# A nanobody against a Bacteroidota phosphohydrolase

Target, a phosphohydrolase from Bacteroidota: MQTENLHTPRCIRTFTGQYVNVFQPDPETINIQDIAHHLSMQCRFGGALPEHYSVAQHSFHVSEMVDPKHRLAALLHDASEAYLVDVPSPVKKELRDYRHIEDGLMRVIAQKFGFQYPFVPEVHAADQQLLLQEWDCLMLGNWQNWKHTIMFCQPGNAKRWFLKQFESLTK

Starting nanobody, numbered sequentially: QVQLQESGGGLVQAGGSLRLSCAASGSDSRMGFVGWYRQAPGKQRELVAVIFEDVGNYADSVKGRFTISRDNAKNTVYLQMDSLRPEDTAVYYCNALFRDSAGQQYWGQGTQVTVSS

Predicted starting complex, target first:
């Protein structure tokens, strides 16, 4: 039985009420509802885009850009950010401890949901390709170059599409 | 060879309704993420509605008037267009990703919708 306590050391309290120790993650405290919700509530680029564009929406698009056998890994490639928050690459590159914690958390997530980590090159390539489109289209405003069916969707839709994709891949 | 075929367009008076269909042929794979777009003369193509599984989303200009839906048994997606306005006049295109592909998008040839006042 989980006692509610703001001062629970080394833990983050999640949307579903789990207390997750991000330094020594217990897979029993990690669930897809928390991941989908948290990622849908976090904006890419630190909120610098003109509309809400979530990590959940990003993850959904990446999952559509890869061969079906890699789709689950692509969908969940940023899942650690549900607990650690999206940190821009220039900053993350300088934060060795963050990357170490992220790596450990991703290994637990990958084992729990059954996908390959470290990621295969195809997942990295899709993520990078989408980043370039997001930069050109959403940040710089060249909307005619956007190759996905929707540019901005609200957190609720992003969460629902993320969960539906997850369900379709884990049936 | 995979093909998408739109149908259901035509001429209708303002306030009327039409139902567009986007049917897939030449593939054993189910359509995944599907969108309807439209392009009026002299304008850029714009998103109208999208659907993934049973979850749809709409452009603000059509929200409350248009409904996107799918029938997986027929591998078909529909756009029910109610309370049509002259500004809805455009060629409507279907765009789909198939579940067995890695990001390959397919487009239909389009169907004309004309709303007279």

Every structure and every effect on binding described here was computed, not measured.

## CDR2 and the Trp161 helix

The first step, E53R+D100S, changed the nanobody's CDR2 residue Glu53, which lay against target Lys164, and its CDR3 residue Asp100, which grazed target Pro68. The pair was predicted to weaken binding greatly, leaving no reliable pose. Arginine may have been repelled by the lysine, but the mutations were not tested separately.

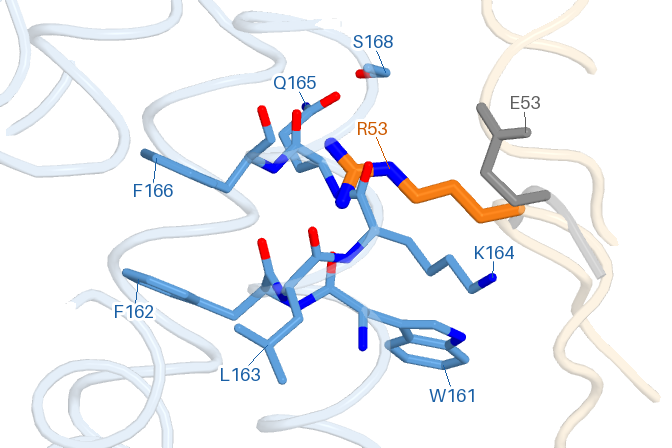
E53R laid onto the earlier pose near target Trp161 and Lys164, with the old side chain gray, the new one orange and target residues blue. Only one of the repeated predictions is pictured each time, with dashes for its possible hydrogen bonds; the text follows the consensus of the predictions, so the two can differ.

V55P replaced a CDR2 valine that touched target Arg160, Trp161 and Lys164 and hydrogen-bonded to Trp161 through its backbone. Predicted binding weakened sharply, and the nanobody could not be placed with confidence. Proline lacks an amide hydrogen and restricts the backbone, either of which could have disturbed this turn.

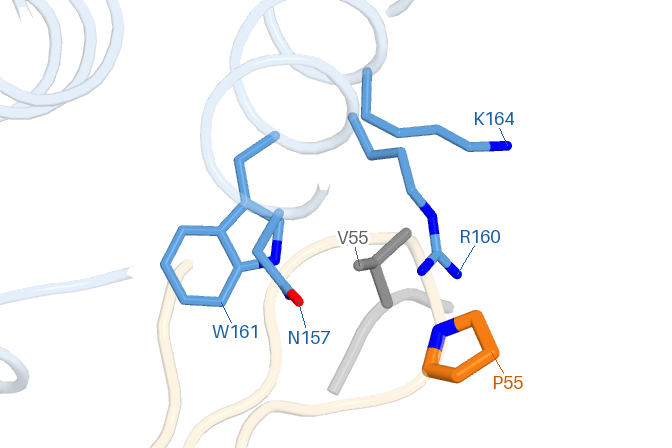
V55P laid onto the earlier pose beside target Arg160, Trp161 and Lys164.

Next came F52L+R99S. In CDR2, Phe52 nestled among target Phe60, Trp161, Lys164 and Gln165. In CDR3, Arg99 hydrogen-bonded to target Gln165 and Ser168 and, through its backbone, to the like-charged Arg71. The combination was predicted to weaken binding severely and gave no dependable complex. Shortening either side chain could have cost important contacts.

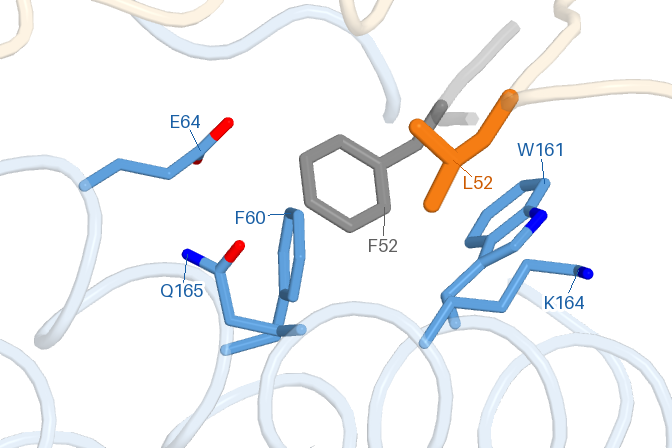
F52L with target Phe60, Trp161, Lys164 and Gln165.

G56Y put a large ring in place of a CDR2 glycine that only brushed target Asn157. Binding was predicted to be far weaker, with the pose uncertain. So marginal a contact does not explain this; perhaps the loop could not keep its shape with a bulky residue here.

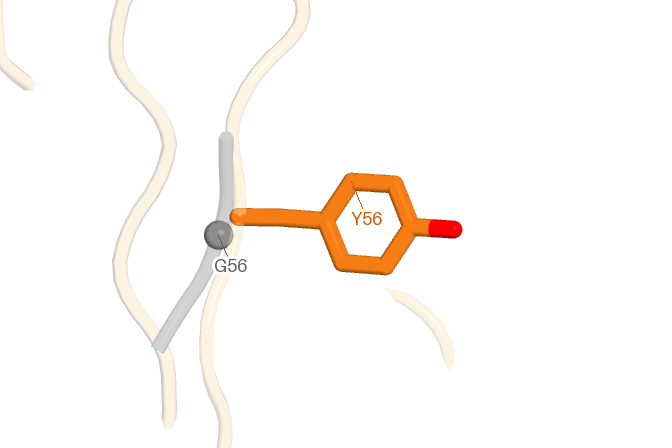
G56Y, with no target residue close enough to be drawn.

F52W enlarged the ring lying among target Phe60, Trp161, Lys164 and Gln165. This was predicted to weaken binding drastically, and no trustworthy pose emerged. Aromatic character alone was evidently not enough, and the indole was probably too large for the site.

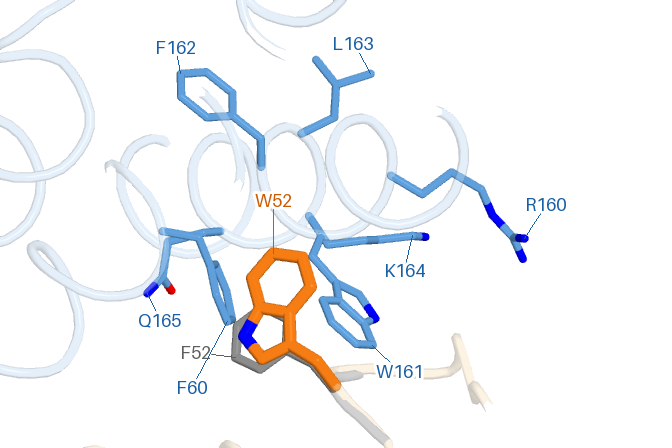
F52W laid onto the earlier pose among target Phe60, Trp161, Lys164 and Gln165.

## CDR1 and CDR3 around Glu64

In CDR1, F33P removed a ring that rested on target Phe60, Glu64, Thr149 and Trp161. Predicted binding was essentially unchanged, and the mutation was not kept. Proline reached the same neighbors, suggesting that the ring was dispensable. Elsewhere, the nanobody's Asn57 gained a hydrogen bond to target Asn157 and its Arg99 a salt bridge to Glu64, while its Tyr37 and Asn57 lost packing with Thr149 and Trp161, respectively.

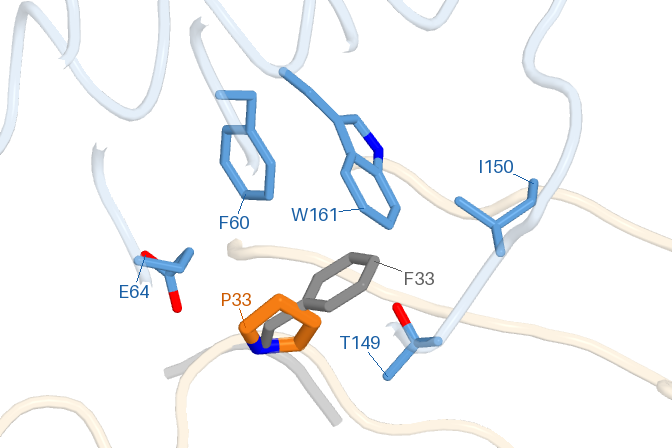
F33P with target Phe60, Glu64, Thr149 and Trp161.

L97R changed a CDR3 leucine that leaned on target Glu64. It was predicted to strengthen binding, and this variant became the best design so far. Arg97 formed a salt bridge with Glu64 and a hydrogen bond to target His148, and the nanobody's Arg99 also paired with Glu64. The gain probably came from giving the carboxylate a charged partner in place of a hydrocarbon.

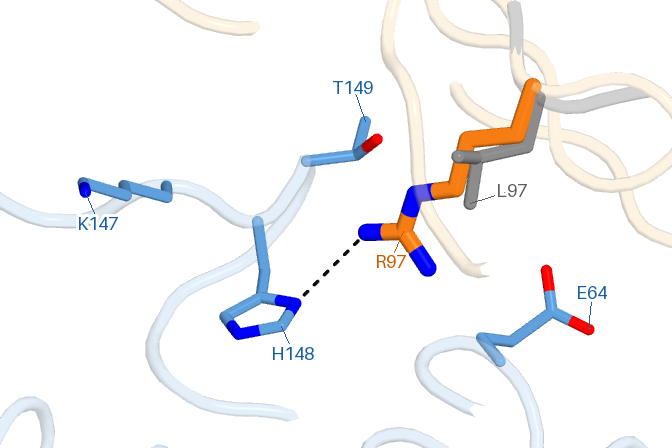
L97R with target Glu64, Lys147 and His148.

R97L+Q105E undid that arginine, with its bonds to Glu64 and His148, and changed CDR3 Gln105, which hydrogen-bonded to the backbone of target Lys147. Together they were predicted to weaken binding greatly, and the pose became unreliable. Leu97 had supported a pose in the starting design, which implicates Q105E. Glutamate cannot donate a hydrogen bond to a backbone carbonyl as glutamine can, and its charge may have been unwelcome near Glu64.

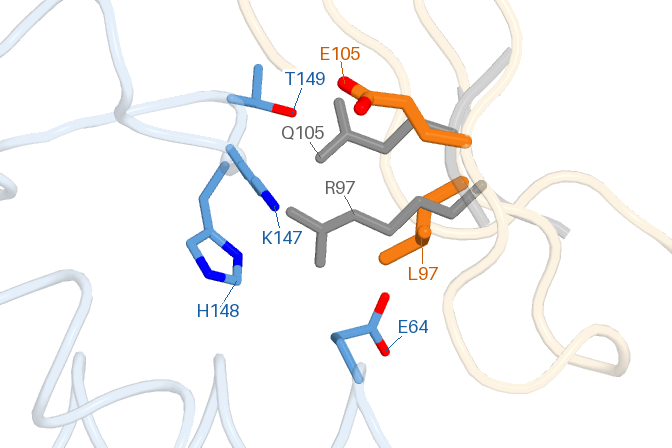
R97L+Q105E laid onto the earlier pose near target Glu64, Lys147 and His148.

R99S was then tried alone on the Arg97 design, where Arg99 contacted target Glu64, Arg71, Gln165 and Ser168. The mutation was predicted to weaken binding, though the complex held together. Serine retained only the backbone hydrogen bond to Arg71. Losing the salt bridge and side-chain hydrogen bonds apparently outweighed any relief from repulsion by Arg71.

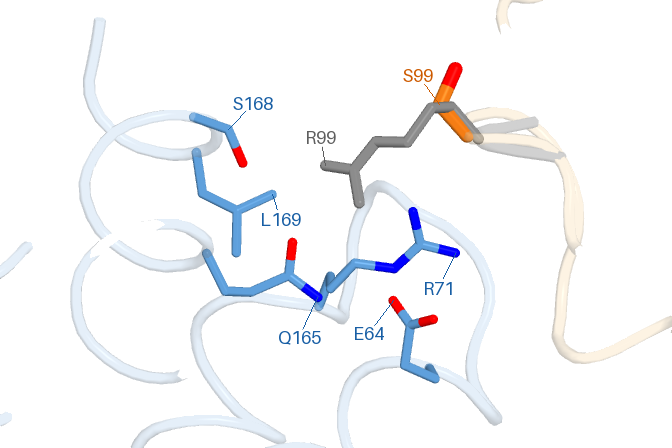
R99S with target Glu64, Arg71, Gln165 and Ser168.

A102R lengthened a CDR3 alanine that touched target Val66. It made no appreciable difference to predicted binding and was set aside. The arginine kept that contact, lay along target Asp67 and formed salt bridges with Asp67 and Glu122. Such pairs may be worth little at an exposed edge, where water competes and a flexible side chain must be immobilized.

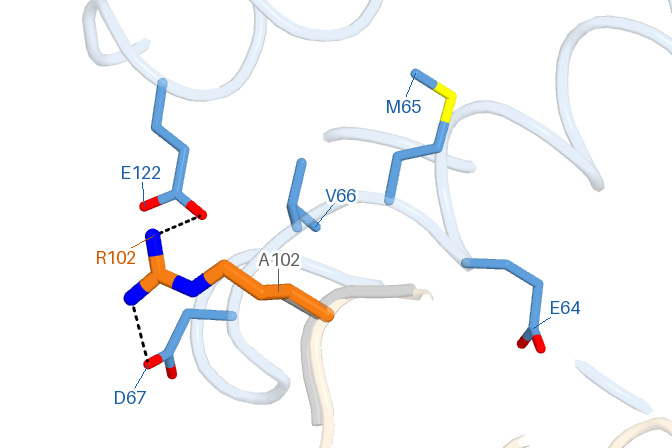
A102R with target Val66, Asp67 and Glu122.

## The loops facing Lys164 and Arg71

F52L+S101T again removed the CDR2 ring from among target Phe60, Trp161, Lys164 and Gln165, and altered CDR3 Ser101, whose backbone hydrogen-bonded to target Arg71. A large weakening of binding was predicted, with no credible placement. Every replacement of Phe52 had lost the pose, suggesting a close fit for phenylalanine, although leucine was never tested alone.

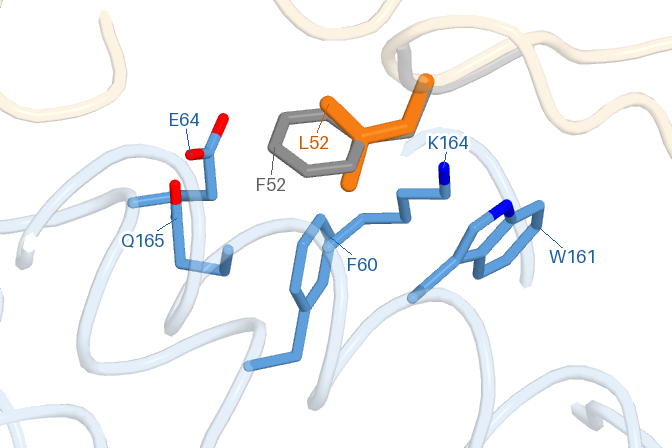
F52L laid onto the earlier pose among target Phe60, Trp161, Lys164 and Gln165.

D54Y+V55T changed neighbors in CDR2: Asp54, salt-bridged to target Lys164, and Val55, which sat against Arg160, Trp161 and Lys164. These were predicted to weaken binding substantially and left the pose unresolved. Tyrosine removed the charge and threonine put a hydroxyl into a largely nonpolar contact, so either could have been responsible.

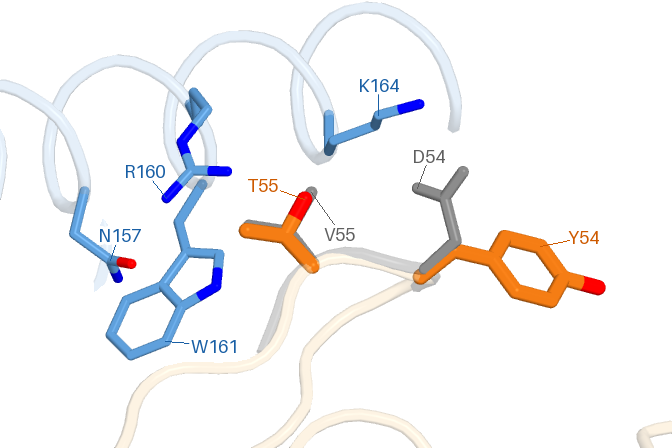
D54Y+V55T laid onto the earlier pose beside target Arg160, Trp161 and Lys164.

F33T+E53D replaced CDR1 Phe33, now touching target Phe60, Thr149 and Trp161, and shortened CDR2 Glu53 beside target Lys164. The pair was predicted to strengthen binding and joined Arg97 in the best design so far. Thr33 hydrogen-bonded to target Glu64 while still touching Trp161, and Asp53 formed a salt bridge with Lys164. Either new bond could explain the gain.

The surrounding contacts shifted too. The nanobody's Arg97 settled against Glu64, its Arg99 moved away from Glu64 and from Arg71's charge, and its Asn57 lost contact with Trp161.

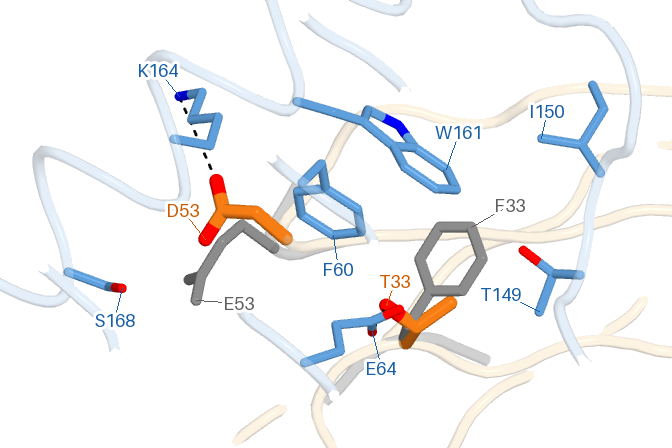
F33T+E53D with target Glu64, Trp161 and Lys164.

## The CDR2 edge near Asn157

N57L, made on this new background, replaced an asparagine that touched target Ile150 and hydrogen-bonded to target Asn157. Predicted binding stayed about the same, so asparagine remained. Leucine gave up the hydrogen bond but contacted Trp161 as well as Ile150 and Asn157, plausibly an even trade.

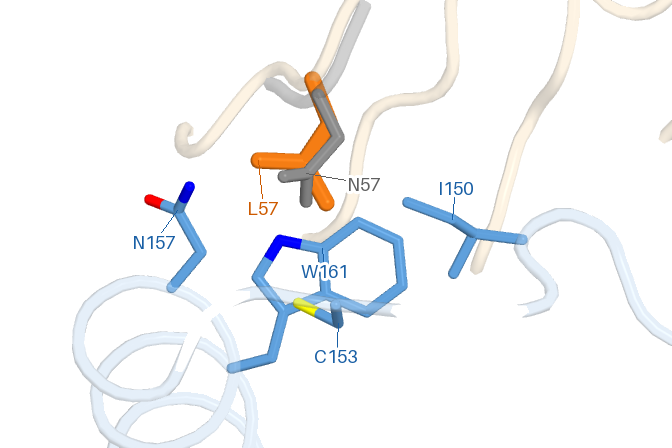
N57L with target Ile150, Asn157 and Trp161.

G56A added a methyl group to the CDR2 glycine that skimmed target Asn157. The predicted effect on binding was negligible, and glycine was retained. The backbone of Ala56 hydrogen-bonded to Asn157, and the nanobody's Ala102 gained contact with target Asp67, without evident benefit. Since alanine was tolerated, tyrosine's earlier effect probably reflected its bulk rather than a strict need for glycine.

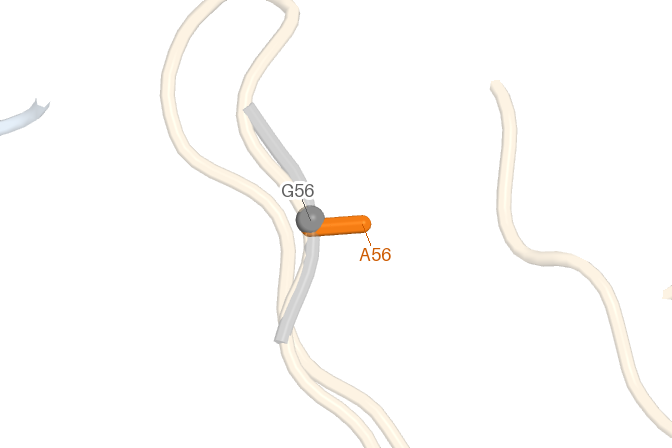
G56A, with no target residue close enough to be drawn.

## What this target wants from a binder

The best design overall carried F33T, E53D and L97R. It was predicted to bind far more strongly than the starting nanobody, with a confidently modelled interface.

Final sequence: QVQLQESGGGLVQAGGSLRLSCAASGSDSRMGTVGWYRQAPGKQRELVAVIFDDVGNYADSVKGRFTISRDNAKNTVYLQMDSLRPEDTAVYYCNARFRDSAGQQYWGQGTQVTVSS

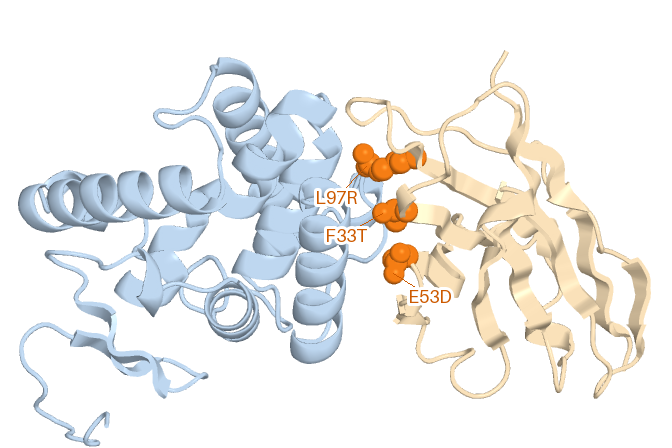
The final complex, with the target pale blue, the nanobody pale orange and the side chains that differ from the start as orange spheres.

The predictions favor a snug nonpolar core against target Phe60 and Trp161, built from nanobody Phe52 and Val55 and supported by framework Leu47 and Val50. Around it they favor complementary polar groups: Arg97 and a small residue such as Thr33 facing target Glu64, aspartates at 53 and 54 facing Lys164, and Gln105 at the Lys147 backbone. Thr33 and Asp53 were only tested together.

CDR3 also held target Arg71 and Glu64 through the backbone of residues 99, 101 and 103. Arginine was preferred to serine at 99, although its side-chain bonds were absent from the final model. Positions 57 and 102 accepted different chemistry without a predicted gain.

The predictions argue against tryptophan at 52, proline at 55, bulk at 56 and probably glutamate at 105. Leucine at 52, arginine at 53 and D54Y+V55T are also suspect, though the evidence comes only from paired mutations.